# A minibinder at the tryptophan loop of a redoxin

A tryptophan sits in a loop of a redoxin domain protein from Pseudoalteromonas, next to a cysteine and a histidine. Its broad aromatic ring was the landmark of the site for a 75-residue minibinder. Every structure here was computed, and the verdicts on binding came from those models, not from measurements.

Target sequence: MKTVLTIYLIAFLMGCSSTGNGNQPVKEKYQTYISAGQNFPIEKLIDINGSEIHLNKINKKKLVLLFATWCHDSQRTIKDILASDLVKDHNLIIIGIGREESNESLAKFKNEYQVSFPLISDPNKDIYKQFANIGVPRLLLLDENNKLVKALIGEDQRTIDRIIW

Starting binder: NMSPEEKEFSEAFEKLKKIMTMDSAEKRAEKLEELLEELKEFKNKPELIEKMAEKYLKDYPGFFKFMLSLIEAVQ

Folding the sequences together gives this model.
């Protein structure tokens, strides 16, 4: 009972982090390092298939998802996105960045979940740590000029309803 | 080629992966508690952990580290 509650609290508090003995308070420990109106600092990404994504040349809205394949909140959020009209929006580019994921784990995940959008490996958190300290999924909503409109923490089932520019 | 200990670790690795995909938070917590008892046997075994890192860390860096954090946390 106590052990179950402790592990449940750790997983909840860490947002699927690997910090171990997470005694951190709930959301007040989550930090987001980019604010509304700021420019997204990355111009080019390379997906797991080696295809280049030039964000600086795409004049569409962007949804940048920072996630982990093994995290239930990430899995739910991705399933909800795939079932939504977001994947049909011709003025929207969706990309997923796997925090501490390899090309191998992302390829398996993409196949298992039938993910229709590109996935990018971030095995050392070199991308993730620019935007957040802990917790997945993180959703960065960018306008056509790559300025942040809002940042979301995908902590519950209602996250999909908040993905609005 | 795998020792019995390494096979047990790999089985626990796969169990943890399945647990993390369960839809019910209550069921995940229940199954995770059961798995934590099994993970106790891996605590304080640095040679085993090194071998399993050779197998898993490159392909599953985040998940492998998550499992290690659970092993370290069990009493």
């Amino acid at each position: 009972m106590k052990t179950v509650l402790t592990i449940y609290l750790i997983a909840f508090l860490m947002g699927c982090s690997s910090t171990g003995n997470g005694n951190q308070p709930v959301k007040e420990k989550y930090q987001t390092y980019i604010s509304a109106g700021q420019n997204f600092p990355i111009e080019k990404l390379i997906d797991i298939n080696g295809s280049e994504i030039h964000l600086n040349k795409i004049n569409k809205k962007k949804l940048v998802l920072l996630f982990a394949t093994w995290c239930h909140d990430s899995q739910r959020t991705i399933k909800d996105i795939l079932a939504s009209d977001l994947v049909k929006d011709h003025n929207l580019i969706i990309i997923g960045i796997g925090r501490e994921e390899s090309n191998e784990s992302l390829a398996k995940f993409k196949n298992e979940y039938q993910v229709s959008f590109p996935l990018i490996s971030d095995p050392n958190k070199d991308i993730y740590k620019q935007f957040a300290n802990i917790g997945v999924p993180r959703l960065l909503l960018l306008d056509e000029n790559n300025k942040l409109v809002k940042a979301l923490i995908g902590e519950d089932q209602r996250t999909i309803d908040r993905i609005i520019w | 080629n795998m020792s019995p200990e390494e096979k047990e670790f790999s089985e626990a690795f796969e169990k943890l992966k399945k647990i993390m995909t369960m839809d019910s938070a209550e069921k995940r917590a229940e199954k995770l508690e059961e798995l934590l008892e099994e993970l106790k046997e891996f605590k304080n075994k640095p040679e085993l952990i090194e071998k399993m890192a050779e197998k898993y860390l490159k392909d599953y860096p985040g998940f492998f580290k998550f499992m290690l954090s659970l092993i370290e946390a069990v009493q």

At the start, the binder's Met20, Phe63 and Phe66 rested against target Trp70, while its stretch from Asp59 to Lys65 met the target between Glu100 and Lys108. Each step made two mutations in the running best, so neither could be judged alone.

## Helix 1 and the approach to helix 4

The M20G and Y60M variant was predicted to bind far worse than the starting design, and had no reliable pose. Glycine removed the side chain that had touched target Trp70. Methionine lacked the hydroxyl of Tyr60, a residue that had lain against target Ser105 and hydrogen-bonded to Lys108.

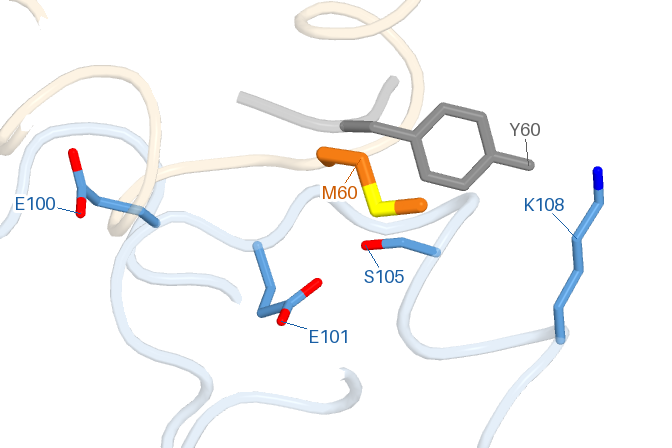
Y60M overlaid on the earlier pose near target Ser105 and Lys108, with the old side chain gray, the new one orange and target residues blue. Throughout, dashed lines are the polar contacts of just the one model drawn; the text counts only contacts that most of the models share.

For the T21F and L36K variant, predicted affinity improved. Thr21, in helix 1, had only grazed target His72 and Gln75. In a shifted pose, phenylalanine nestled against Thr69, Trp70, Gln75, Phe109 and Tyr113, a partly aromatic patch that plausibly suited its ring. Lys36 merely brushed target Ile7, while binder Met20 gained a backbone hydrogen bond to Gln75. This became the running best.

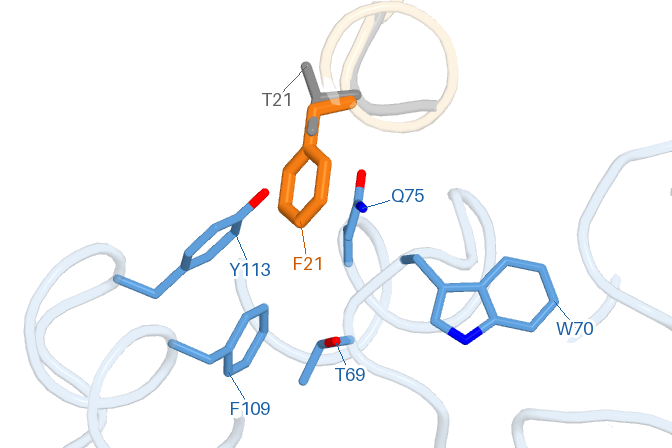
T21F among target Thr69, Trp70, Gln75, Phe109 and Tyr113.

The P61R and L70V variant showed much poorer predicted binding and could not be placed confidently. Both mutations were in helix 4, where Pro61 had sat against target Glu100 and Glu101, and Leu70 against Ile7. Arginine might seem a natural partner for glutamates, but proline's compact, rigid ring may have mattered more.

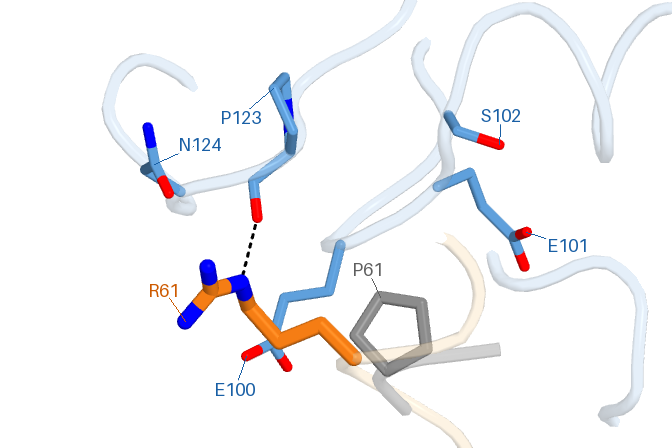
P61R near target Glu100, Glu101 and Pro123.

Once M20W and F21L were introduced, the modelled interaction weakened sharply, leaving no dependable pose. Tryptophan put a bulky ring where flexible Met20 had fitted against target Trp70, and leucine removed the ring from the neighboring aromatic patch.

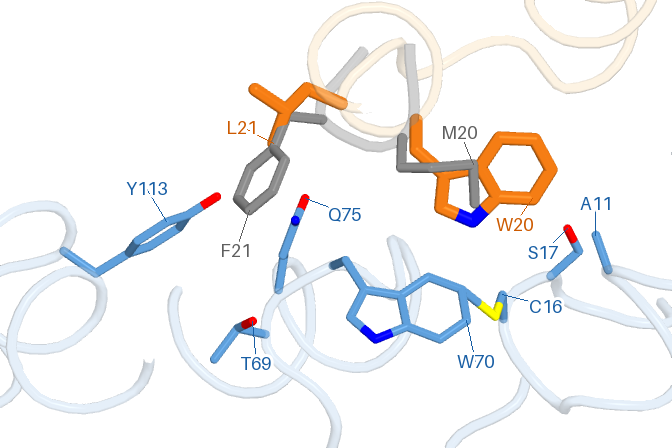
M20W and F21L near target Cys16, Trp70, Gln75 and Tyr113.

## Helix 2 and the flanks of the site

The R28M and F66L variant was expected to bind far worse. Arg28, in helix 2, had leaned on target His72, whereas methionine met Tyr8. Leu66 kept Phe66's contacts with target Met14 and Trp70 but lost Ala11, and perhaps covered the tryptophan less well.

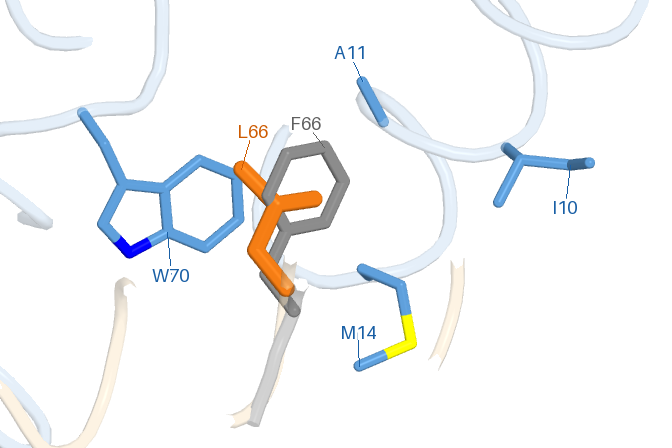
F66L beside target Ala11, Met14 and Trp70.

With R28W and Y60N, computed affinity declined steeply and the pose moved. Trp28 lay against target Ala11 instead of His72. In the loop, Asn60 hardly reached target Ser105 and lost the hydrogen bond to Lys108, probably because it was too short. Binder Pro61 also slipped off Glu101.

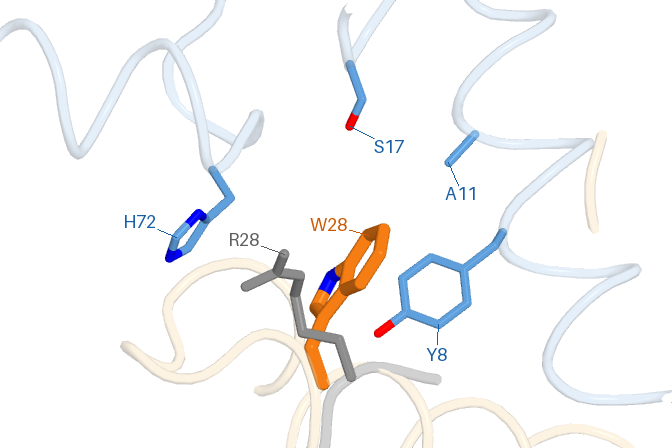
R28W with target Tyr8, Ala11 and His72.

The F21L and D59N variant showed far poorer modelled binding, with no trustworthy pose. Leucine again replaced the ring at position 21. Asp59, in helix 3, had made a backbone hydrogen bond to target Ser102 and touched Glu104. Asparagine could in principle do both, so those contacts offered little explanation.

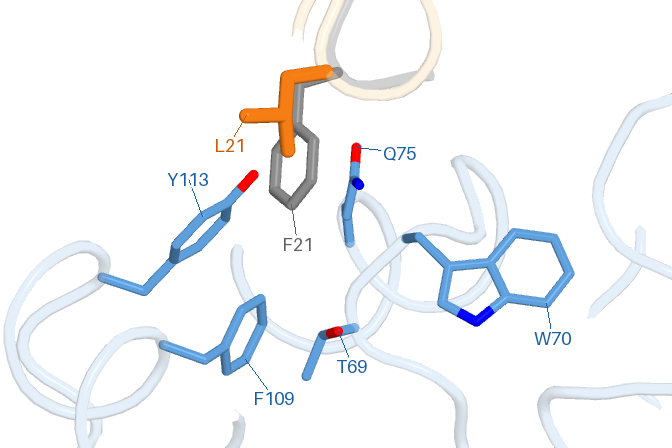
F21L overlaid on the earlier pose beside target Trp70, Phe109 and Tyr113.

After P61E and F63L, the predicted interaction was much weaker and its geometry uncertain. Glutamate brought a negative charge toward target Glu100 and Glu101, a likely source of repulsion, while leucine replaced a ring that had rested on Trp70.

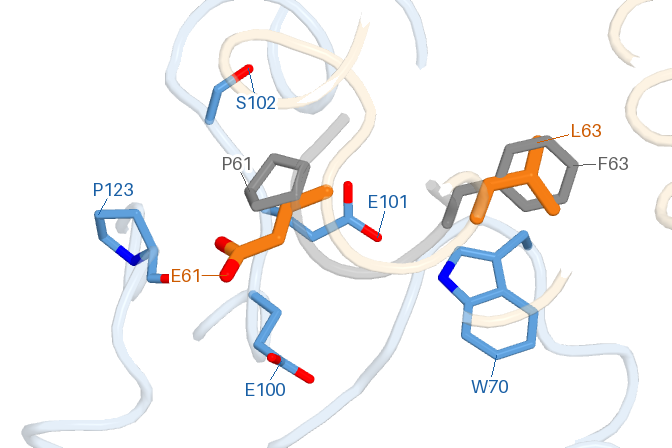
P61E and F63L overlaid on the earlier pose near target Trp70, Glu100 and Glu101.

The M22Y and A73V variant was predicted to bind far worse. Met22, in a loop, had skimmed target His72, and Ala73, in helix 4, had touched Ile10. Neither larger replacement held a steady contact. The pose shifted and binder Phe21 lost Gln75, Phe109 and Tyr113, suggesting that the cost arose away from the mutated positions.

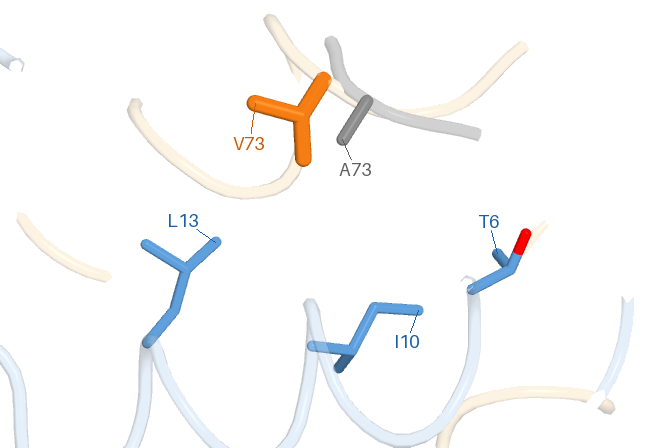
A73V near target Thr6, Ile10 and Leu13.

For F21Q and F66M, modelled affinity fell heavily. Gln21 left the aromatic patch and only grazed target His72 and Glu112, while Met66 kept Trp70 but traded Ala11 and Met14 for Phe12. The binder shifted, gaining greasy contacts with target Ile10 and Leu13 but losing its hydrogen bonds to Gln75 and Ser102 and the salt bridge from its Asp23 to Lys79.

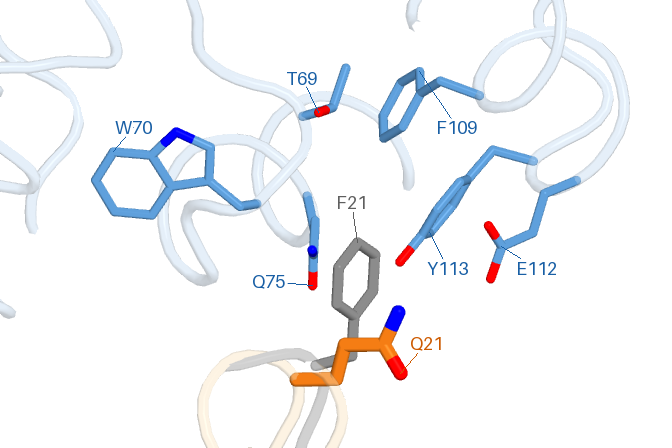
F21Q with target Trp70, Gln75, Phe109 and Glu112.

The A29L and L70Q variant showed poorer predicted binding, in an altered pose. Leu29, in helix 2, touched target Tyr8 just as alanine had. Polar Gln70 lost leucine's hold on target Ile7, perhaps a poor match for that hydrophobic side chain.

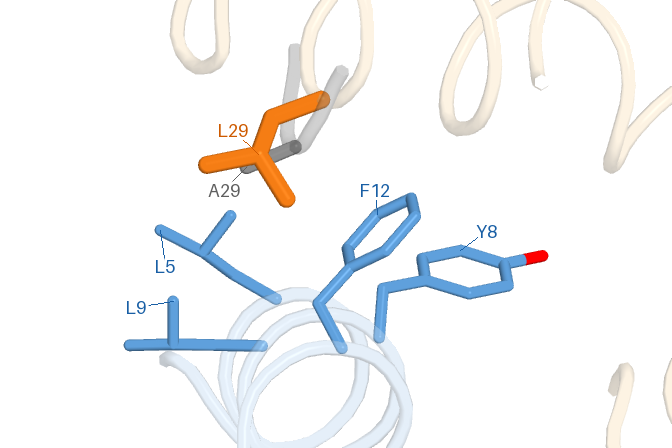
A29L beside target Leu5, Tyr8 and Phe12.

## The tryptophan and its polar neighbors

Once F63Y and S69A were in place, the computed interaction weakened greatly. Tyr63 stayed on target Trp70 and added a hydrogen bond to Gln75, and Ala69 brushed Ile10 and Met14 where serine had held no contact. But the pose moved: binder Met20 lost its own bond to Gln75, and Phe21 left Trp70 and Phe109. The new hydroxyl may have displaced more than it added.

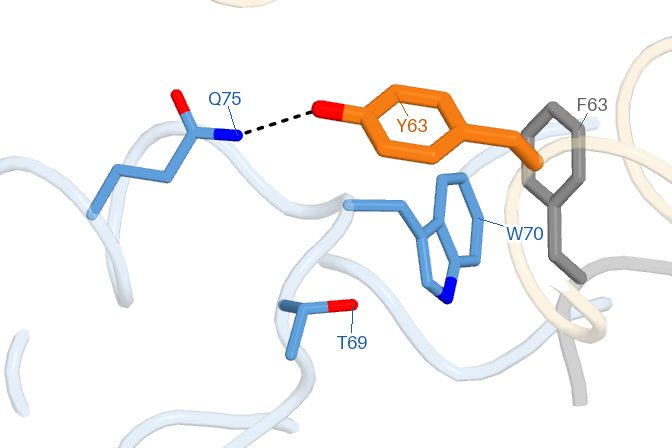
F63Y beside target Thr69, Trp70 and Gln75.

The F21S and D23G variant was predicted to bind better. Ser21 gave up the aromatic patch for a hydrogen bond to target Gln75. Gly23, in the loop after helix 1, surrendered the salt bridge to Lys79 and just skimmed His72. Binder Met20 swapped its bond to Gln75 for a backbone-to-backbone one with His72, Asp59 gained a backbone bond to Ser105, and Arg28 left His72. The smaller residues may have let the main chain settle more favorably. This became the running best.

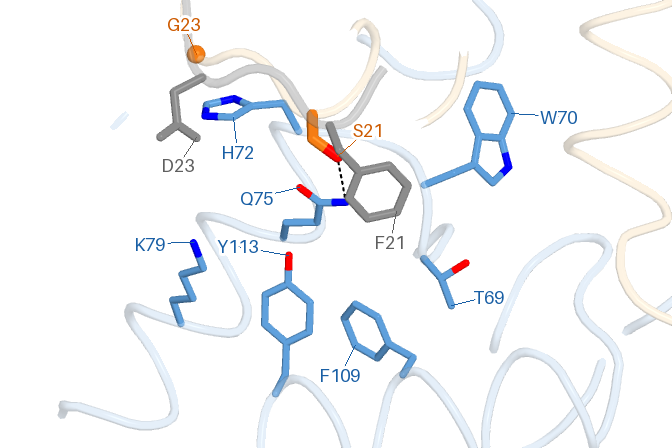
F21S and D23G near target Trp70, His72, Gln75 and Lys79.

## Helix 4 and the loop across from it

For G62R and F66Y, predicted affinity dropped steeply, and no convincing pose emerged. Gly62 had hydrogen-bonded to target Glu100 backbone to backbone, a close approach that probably left no room for arginine. Tyrosine added a polar hydroxyl to the ring lying on Trp70.

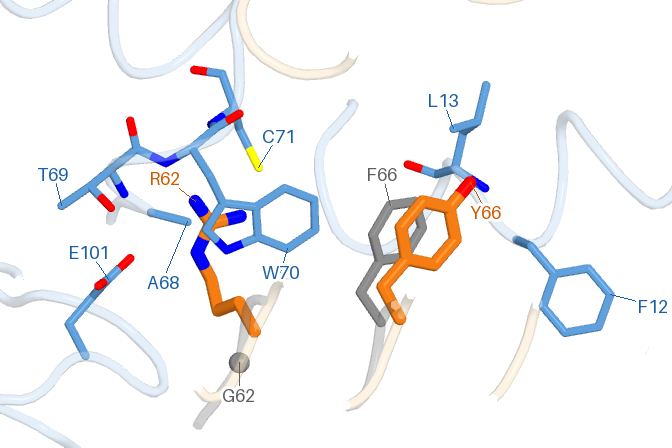
G62R and F66Y overlaid on the earlier pose near target Ala68, Trp70 and Glu101.

The F63L and A73L variant showed poorer modelled binding. Leu63 still touched target Trp70, and position 73 had no steady contact before or after. The contacts did not explain the decline, though leucine may have matched the flat tryptophan less well than phenylalanine.

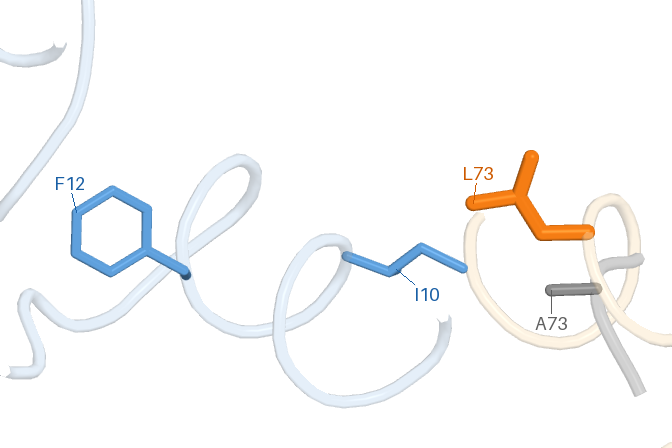
A73L near target Ile10 and Phe12.

With E33V and G62Y introduced, the computed interaction became far weaker and the binder could not be placed reliably. Glu33, in helix 2, had made no lasting target contact, so suspicion fell on tyrosine crowding the backbone bond to target Glu100.

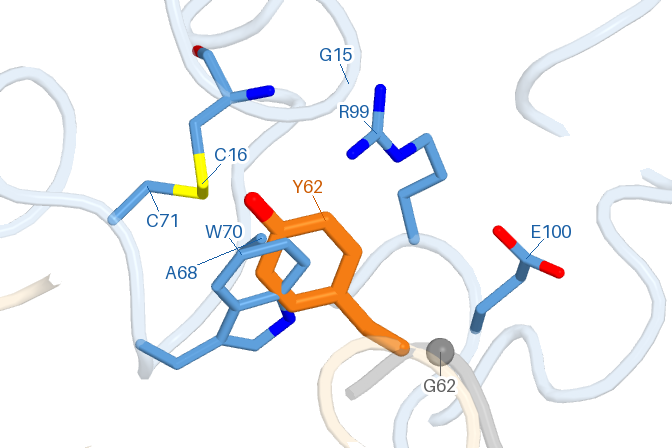
G62Y overlaid on the earlier pose near target Trp70, Arg99 and Glu100.

The G23T and K65V variant was expected to bind far worse. Thr23 pressed on target His72 more than glycine had, and binder Ser21 gained a backbone bond to it. Short, uncharged Val65, however, lost lysine's salt bridge to target Glu100, plausibly the greater effect.

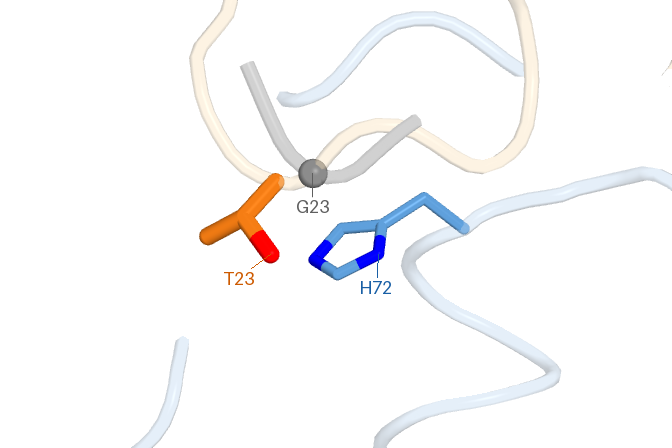
G23T beside target His72.

For G62K and F66I, modelled affinity declined sharply, with no credible pose. Lysine put a long side chain where Gly62 had met the backbone of target Glu100, and branched isoleucine replaced the flat ring on Trp70.

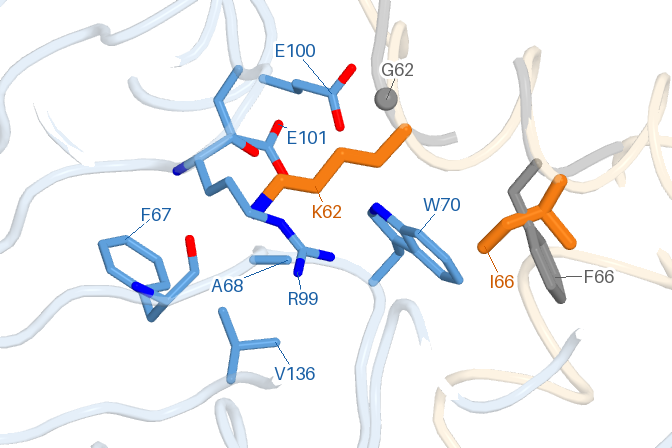
G62K and F66I overlaid on the earlier pose near target Trp70, Glu100 and Val136.

## The whole interface

The best design overall came from the F21S and D23G step and differed from the start by T21S, D23G and L36K. It was predicted to bind better than the starting design, with a confidently modelled interface.

Final binder: NMSPEEKEFSEAFEKLKKIMSMGSAEKRAEKLEELKEELKEFKNKPELIEKMAEKYLKDYPGFFKFMLSLIEAVQ

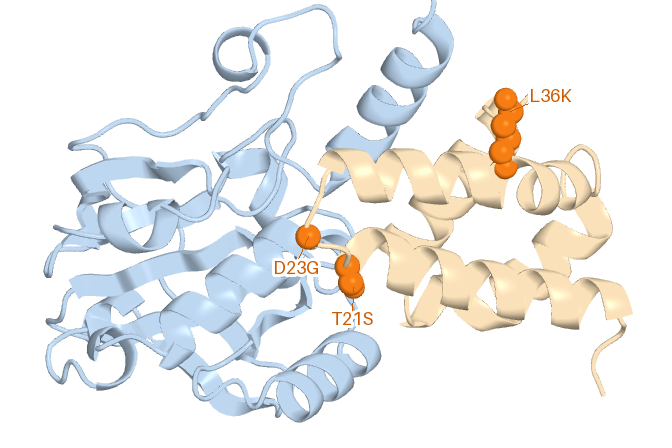
The final complex, with the target pale blue, the binder pale orange and side chains changed from the start as orange spheres.

The predictions favored a hydrophobic cover for target Trp70, made of the binder's flexible Met20 and aromatic Phe63 and Phe66. Nearby, they favored small Ser21 bonding to target Gln75, together with Gly23, although phenylalanine at 21 had featured in an earlier gain.

Across the site, they favored Asp59 making backbone bonds to target Ser102 and Ser105, Tyr60 reaching Lys108, and compact Pro61 against Glu100, Glu101 and Pro123. Target Glu100 was best met by glycine at 62 for its backbone and positive Lys65 for its charge.

With the caution that mutations came in pairs, the models argued against bulk at binder position 62, charge at 61, shorter side chains at 60 or 65, and replacing either phenylalanine on the target's Trp70.